The surface this binder covers is a largely greasy patch formed by several helices and the loops between them, with charged side chains around its rim. It belongs to eukaryotic translation initiation factor 4 gamma 3-like from Characiphysae, and the sequence here may be a single domain of that protein.

Target: MEKHSKSIIEEFLHINDYKEVSHCVEELDQGEMLYVIVRVGVETTLERNQITRDHVGHLFHQLLQAGILSTSQFFKGFSETLEIADDMAIDIPYVWQYIAELVNPVLQEGGISLRELLIEFSKPLLPVARAGILFAEILQLLCKQMSQKEVEALWRDSKLSWADFLPETVDGNNFITEQP

The binder is a 70-residue, three-helix minibinder that meets the patch mainly with its second helix, supported by its third.

Starting design: SREERRERLREEIERLMEELRRRESGGGSRRTRERREEWYRFLRVLFIIFNKEEEFLEEALVILRAALAR

In silico complex, binder last:
């Protein structure tokens, strides 16, 4: 699975055709293993340029929108990278900014809510105390690429509150655990 | 004016965030302190993003005052 996923990602980076790649992913007929495509896509592009990461982020959005990739597979693939991201930061100092670039398209296009992303990304990051730095990078990037009104709407629609991020709330491990 | 009111809210929120940060900076393990510093960075980003919206500023004030009262 991993070598096939890398071949698909590398071909996508060369051709930049979302529709062709979506067909290749469907033809794999590996539904439960599709999270590997996400993990490989993230890992392959961490040391590439921003345009490349933006394209892979949009690929993830297209796969989610088409129903080819489930949100659970998206989060599983990302979580496998996030679990080692603090170690990767030794060699890739801007890794948190690069991860933010990869998730930005799915947030902008409404494929995943901000609340859902923060809940799922906190799971691998709270043990290593890096959830705050990544979340700051995500919000800052959204503000650079969207209007401030649009980011405010994302925040309100996610039903997030300042209280969710206070240290005592986070230390109590009650971080945004209730869904409306 | 509404802008003057927003400026006063911003100044008070900055004061309260720094007070909350100082209150907790000397306690706990190294890992706990690092986690809290990362969350204070995130709270400052929220403040930077939303400092023009009076409703968000008022919400932040209520929440920060409650946290400091504990």
């Amino acid at each position: 699975m991993e070598k096939h996923s890398k071949s698909i990602i590398e071909e996508f980076l060369h051709i930049n055709d979302y529709k062709e790649v979506s067909h290749c992913v469907e033809e794999l007929d590996q539904g439960e293993m599709l999270y590997v495509i996400v993990r490989v896509g993230v890992e392959t592009t961490l040391e590439r340029n921003q345009i490349t990461r933006d394209h892979v982020g949009h690929l993830f959005h297209q796969l989610l929108q088409a129903g080819i990739l489930s949100t659970s597979q998206f989060f599983k693939g990302f979580s496998e990278t996030l679990e080692i991201a603090d170690d990767m930061a030794i060699d890739i100092p801007y890794v948190w900014q690069y991860i933010a670039e990869l998730v930005n398209p799915v947030l902008q296009e409404g494929g995943i809510s901000l609340r859902e992303l923060l809940i799922e990304f906190s799971k691998p990051l709270l043990p290593v105390a890096r959830a705050g730095i990544l979340f700051a990078e995500i919000l800052q990037l959204l503000c650079k690429q969207m209007s401030q009104k649009e980011v405010e709407a994302l925040w309100r629609d996610s039903k997030l509150s300042w209280a969710d991020f206070l240290p005592e709330t986070v230390d109590g491990n009650n971080f945004i655990t209730e869904q409306p | 004016s509404r802008e003057e009111r927003r400026e006063r809210l911003r100044e008070e929120i900055e004061r309260l965030m720094e007070e909350l940060r100082r209150r907790e900076s000397g306690g706990g393990s190294r890992r706990t302190r690092e986690r809290r510093e990362e969350w204070y960075r995130f709270l400052r980003v929220l403040f930077i993003i939303f400092n023009k919206e009076e409703e968000f500023l008022e919400e932040a004030l209520v929440i920060l005052r409650a946290a400091l009262a504990r």

All structures and outcomes here come from computational predictions judged at the interface, not from measurements. Each trial alters the running best, initially the starting design, and substitutions always refer to the binder.

Problem: Binder F42, in helix 2, rests against target F135, A136, L139 and F165. Is predicted binding preserved with F42Q?

Solution: No, it is sharply reduced, and the variant cannot be placed reliably on the target. Glutamine probably makes a poor substitute for an aromatic ring here, since its polar amide would be buried among nonpolar side chains.

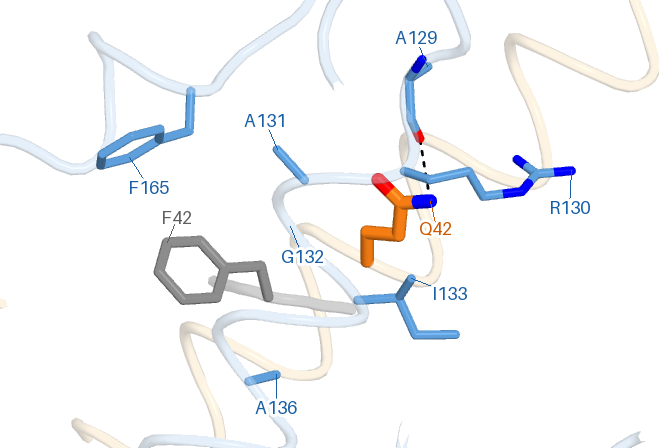
F42Q near target G132, A136 and F165, with the old side chain in gray, the new one in orange and target residues in blue. In every panel, a dashed line is a polar contact in that particular model; only those that persist from model to model count as bonds in the text.

Problem: In helix 2, binder R41 grazes target I133, F42 sits in its nonpolar pocket, and I49 touches target L139, C143 and V151. Does predicted binding rise after R41A, F42Y and I49E?

Solution: No, it falls steeply, leaving no dependable binding arrangement. Burying a hydroxyl at 42 or a charge at 49 could be costly, but the three effects cannot be separated.

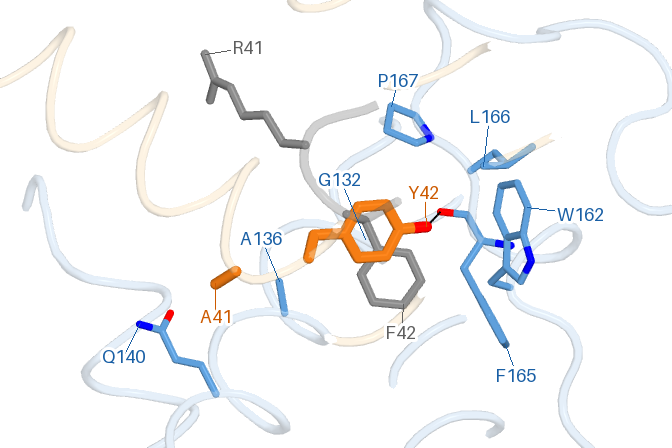
F42Y and R41A, with target residues including A136, Q140 and F165.

Problem: Binder V45 meets target L139 and Q140, binder F50 lies against target E152 and W155, and A60 in binder helix 3 touches target W162. Is predicted binding enhanced by V45N, F50W and A60R?

Solution: No, it is greatly diminished, and no convincing complex emerges. Added polarity at 45, a larger ring at 50 and a long charged chain at 60 could each spoil a close nonpolar fit.

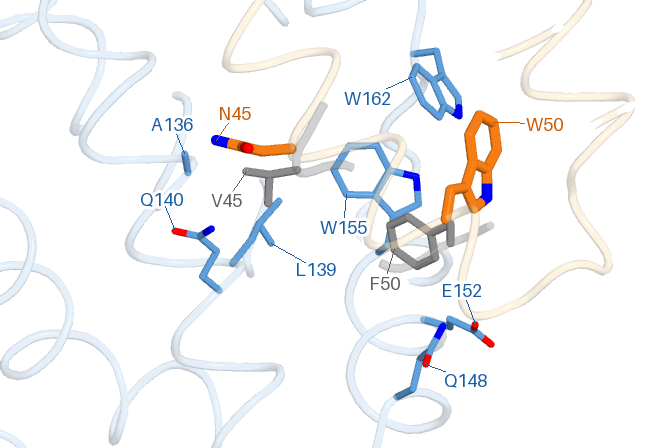
F50W and V45N laid onto the earlier design's pose, near target L139, Q140, E152 and W155.

Problem: Binder R31, early in helix 2, only brushes target V128 and A129. Does predicted binding survive R31G?

Solution: Yes, it is essentially preserved, though without a gain the substitution is left behind. Glycine makes no lasting contact, and binder E38 stops touching target I133. The arginine apparently contributes little in this design.

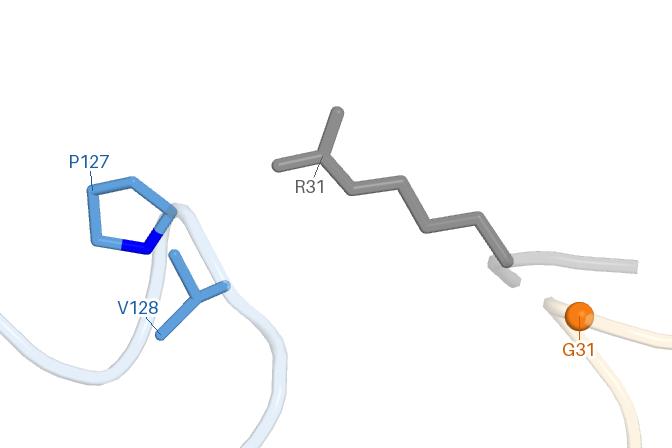
R31G beside target P127 and V128.

Problem: Binder L64, in helix 3, makes only a glancing contact with target L166. Does L64P raise predicted binding?

Solution: No, it drops a long way, and the binder's placement becomes uncertain. So light a contact hardly explains the loss. More likely, proline disrupts helix 3, because it restricts the backbone and lacks the amide hydrogen that helical hydrogen bonding needs.

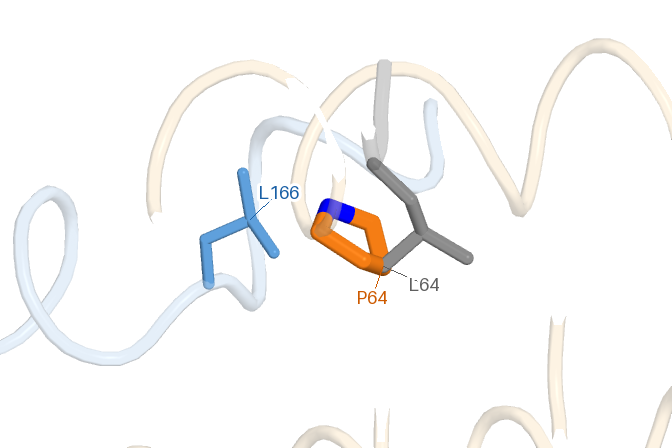
L64P laid onto the earlier design's pose, beside target L166.

Problem: Binder E38, in helix 2, forms a salt bridge with target R130 and sits against target G132 and I133. Is predicted binding enhanced by E38S?

Solution: Yes, greatly enhanced, and this becomes the running best. Serine gives up the salt bridge, keeps the other contacts and hydrogen bonds to the backbone of target G132. Binder F42 trades target A136 for G132, while binder E24 reaches target P167. A short polar side chain probably suits this close approach to the target's backbone better than a long charged one.

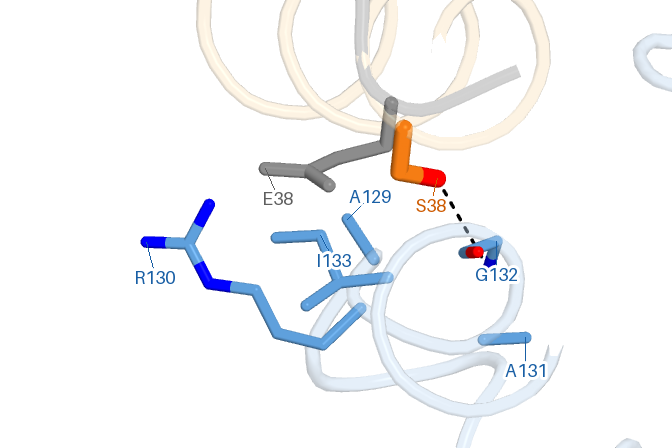
E38S alongside target R130, G132 and I133.

Problem: With S38 in place, E24 in binder helix 1 leans on target P167. Is predicted binding preserved when E24K reverses its charge?

Solution: Yes, it is about the same, and the running best stands. Lysine also touches target P167, while a salt bridge between binder R35 and target D171 disappears. Both side chains have a carbon stem to offer the proline, which may explain why charge matters little.

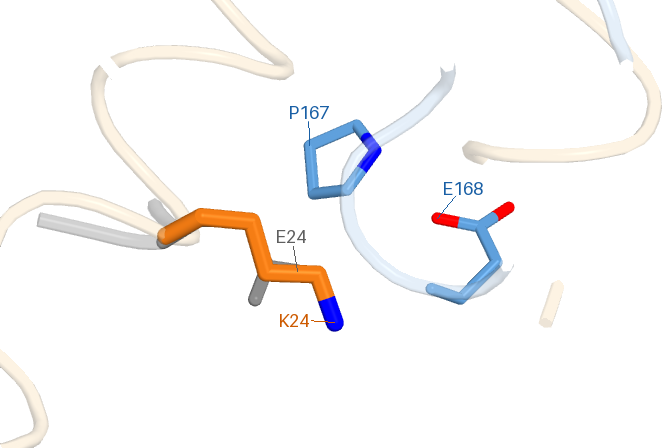
E24K near target P167 and E168.

Problem: Binder I48 lies in helix 2 but has no persistent contact with the target. Does predicted binding rise after I48F?

Solution: No, it stays flat, so isoleucine remains. The ring finds no steady partner either, and binder R35 loses its salt bridge to target D171. Extra nonpolar surface presumably earns nothing unless it reaches the target.

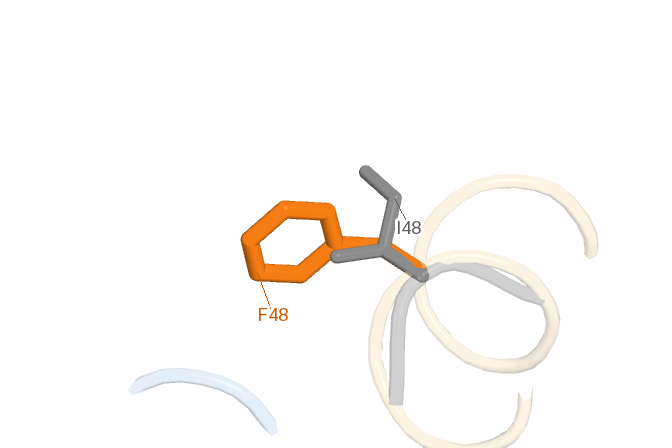
I48F, with no target residue close enough to be drawn.

Problem: Binder L20, in helix 1, skims target L166 and P167. Does L20M enhance predicted binding?

Solution: No, it is essentially unaltered, and the substitution is not kept. Flexible methionine does settle more fully against both target residues, but closer packing at this edge seems to add little.

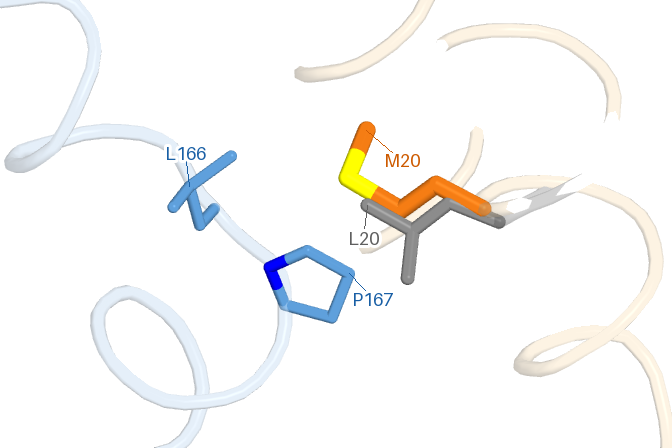
L20M next to target L166 and P167.

Problem: Binder R35 touches target A129 and pairs with target D171. Further along helix 2, W39 nestles among target A131, G132, F135, F165, V170 and F175, and binder F50 covers target E152 and W155. Is predicted binding preserved with R35E, W39I and F50K?

Solution: No, it is much reduced. The binder shifts, its positions 35 and 39 lose steady contact, and K50 only grazes the old partners of F50. Removing two aromatic anchors is a plausible cause, as is placing an acid near target D171, but no substitution is tested alone.

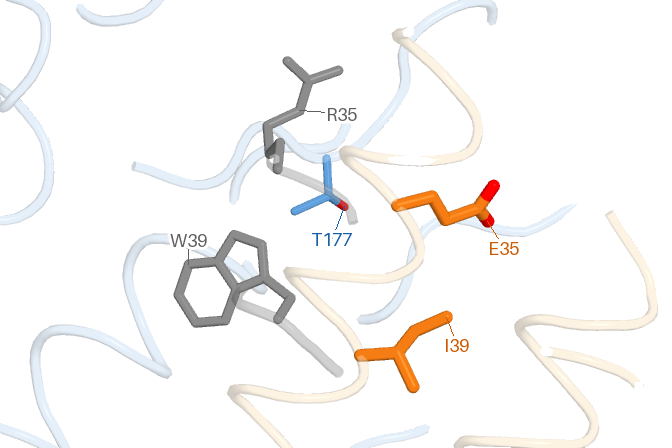
W39I and R35E with target T177, the old binder laid onto the new pose.

Problem: In the running best, R41 of helix 2 rests on target A136 and forms a salt bridge with target E137. Does predicted binding rise with R41K?

Solution: No, it holds level, and arginine stays. Lysine loses the bridge and only lightly touches target I133 and A136, while binder L64 parts from target W162. This salt bridge appears dispensable, perhaps because water competes for charges at the rim.

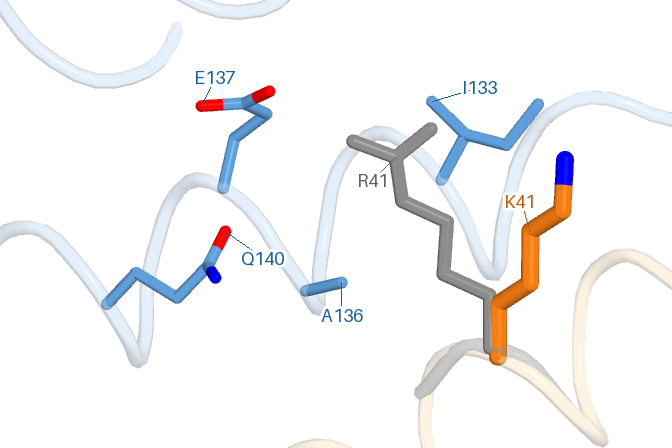
R41K near target I133, A136, E137 and Q140.

Problem: Binder I49, late in helix 2, fits against target L139, C143 and V151, and its backbone hydrogen bonds to target Q148. Is predicted binding enhanced by I49K?

Solution: No, it is severely diminished, with no trustworthy placement on the target. This nonpolar site probably cannot accommodate a charge. That reading also fits the earlier variant containing I49E, although other substitutions accompany that one.

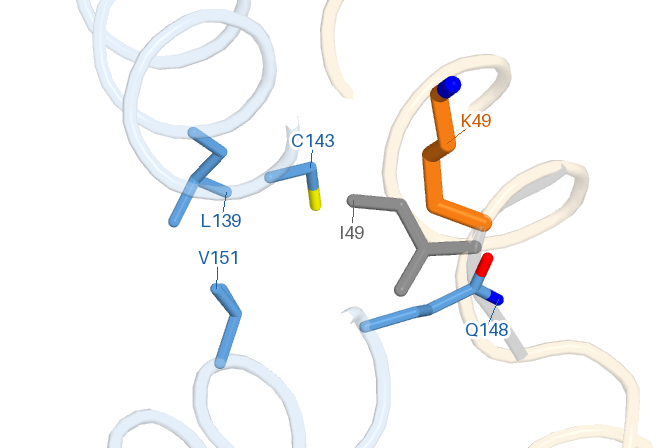
I49K among target L139, C143, Q148 and V151.

Problem: Binder R41 contacts target A136 and E137, binder L43 lies on target W162 and F165, and the binder's terminal R70 pairs with target E168. Does predicted binding hold up under R41G, L43Y and R70K?

Solution: No, it is heavily reduced. Y43 hydrogen bonds to the backbone of target F165 and L166 but leaves W162. G41 scarcely reaches target A136, K70 keeps the salt bridge, and binder S38 loses its hydrogen bond to target G132. Bulky tyrosine may displace the helix, or glycine may loosen it. Either way, the new hydrogen bonds do not compensate.

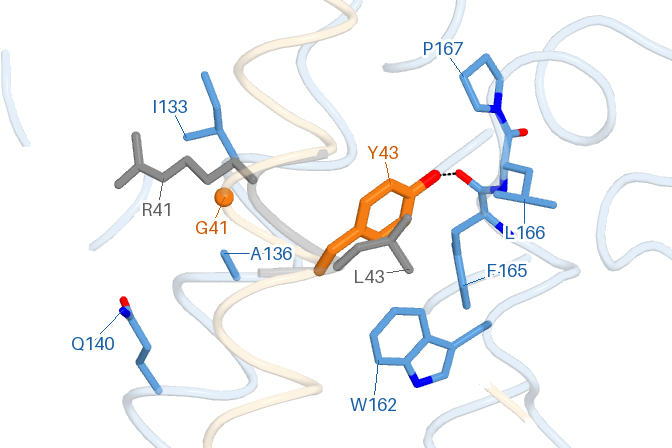
L43Y and R41G, with target residues including A136, W162, F165 and L166.

Problem: Binder L43 touches target W162 and F165, E53 in the binder loop after helix 2 sits near the like-charged target E152, and A66 in binder helix 3 has no regular partner. Does predicted binding rise after L43I, E53D and A66Q?

Solution: Yes, it rises, and all three join S38 in the running best. I43 keeps leucine's contacts and adds target L166. D53 remains near target E152 but gains a salt bridge to target R156, while Q66 makes no steady contact. Binder S38 adds a hydrogen bond to the backbone of target A129, and binder F50 reaches target R156, though a few contacts elsewhere lapse. A better fit at 43 and the new charge pair are plausible contributors, but neither is isolated.

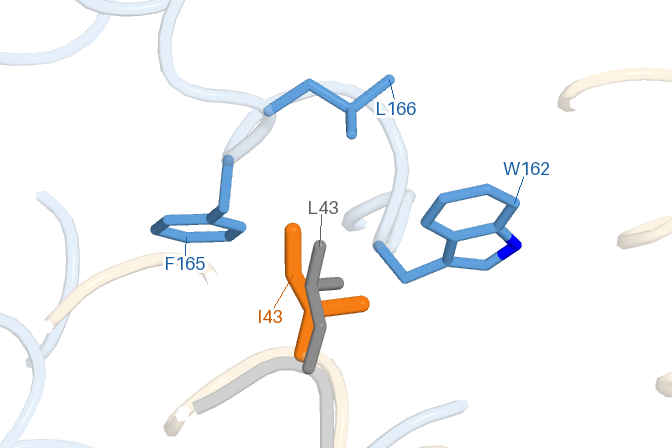
L43I against target W162, F165 and L166.

Problem: Binder L46, in helix 2, is tucked between target L139, W155 and W162. Is predicted binding enhanced by L46F?

Solution: No, it is diminished. Phenylalanine touches the same residues, while binder R31 leaves target A129 and binder E34 pairs with target R130. The contacts alone do not explain the loss, though a rigid ring may fit this space less comfortably.

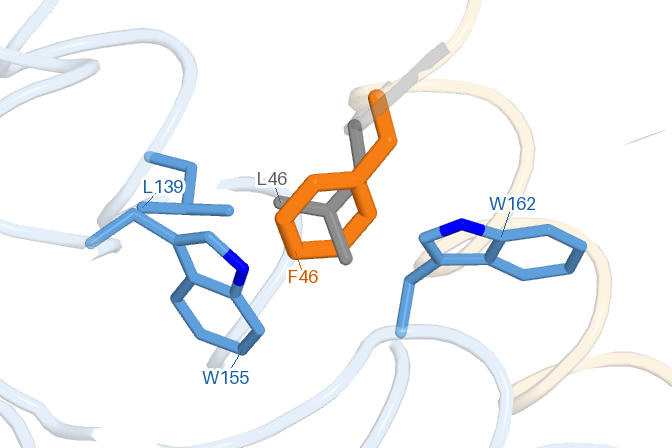
L46F among target L139, W155 and W162.

Problem: Binder F42 now contacts target G132, F135, L139, W155 and F165. Binder L46 lies by target L139, W155 and W162, and binder I48 just reaches target Q148. Is predicted binding preserved with F42L, L46F and I48F?

Solution: No, it is far weaker, and the binder shifts. L42 loses target L139 and W155 while gaining A136 and L166. Binder F46 keeps leucine's partners, and F48 touches target C143 and makes a backbone hydrogen bond to target Q148. Binder R36 loses its salt bridge to target D171. New contacts at the edge apparently cannot offset a disturbed center.

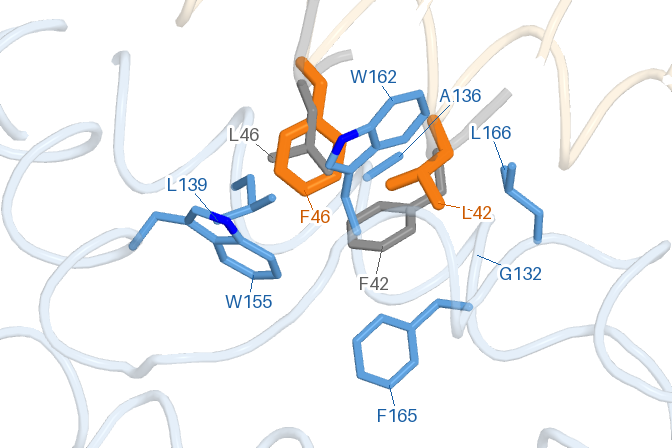
F42L and L46F, with target residues including L139, W155, W162 and F165.

Problem: The ring of binder F42 spans the pocket from target G132 to L139 and W155. Does predicted binding rise with F42L alone?

Solution: No, it falls sharply. Leucine retains target G132, F135 and F165 but misses L139 and W155, and binder R36 again loses its bridge to target D171. Together with F42Q, this suggests that the pocket needs the ring's size and shape as well as its greasiness.

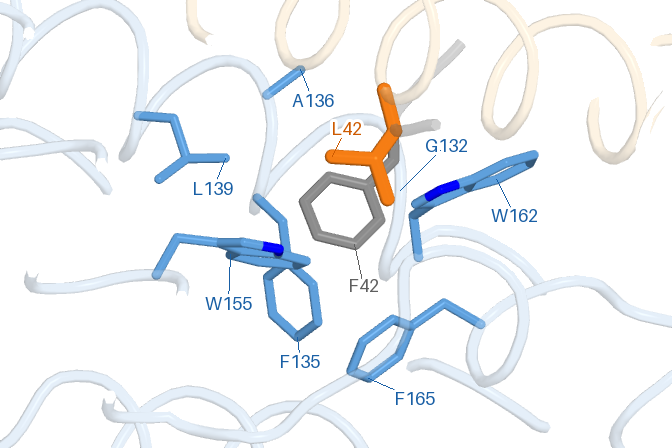
F42L near target G132, F135, L139, W155 and F165.

The best design overall carries E38S, L43I, E53D and A66Q. Its interface is modelled with confidence, and its predicted binding is far better than that of the starting design.

Final design: SREERRERLREEIERLMEELRRRESGGGSRRTRERRESWYRFIRVLFIIFNKDEEFLEEALVILRQALAR

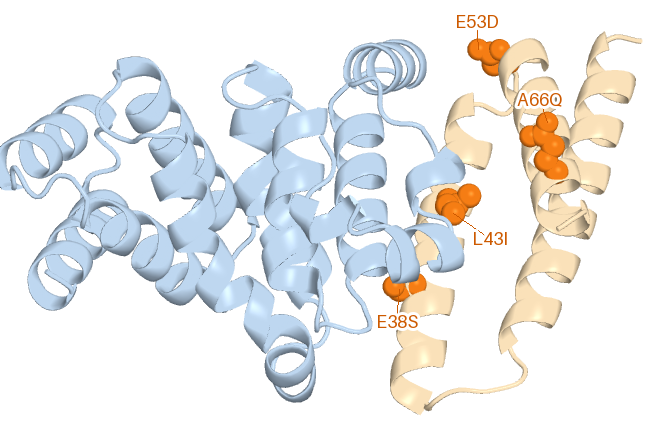
The final complex, with the target in pale blue, the binder in pale orange and side chains that differ from the start as orange spheres.

For this target, the predictions favor a nonpolar face on binder helix 2, built from W39, F42, I43, V45, L46, I49 and F50 and laid across target F135, L139, W155, W162 and F165. The clearest preferences in the binder are phenylalanine over leucine or glutamine at 42, leucine over phenylalanine at 46, and an uncharged, greasy side chain at 49. Support for W39, I43, V45 and F50 is less direct, coming from their contacts and from combined substitutions.

Around that face, the predictions favor a small hydrogen-bonding serine at binder position 38 and possibly an aspartate at 53 within reach of target R156. The single substitutions tried at 20, 24, 31, 41 and 48 make little difference. The things to avoid are charge or polarity in the nonpolar center, changes in size at 42 and 46, and proline within the supporting helix, even where it hardly meets the target.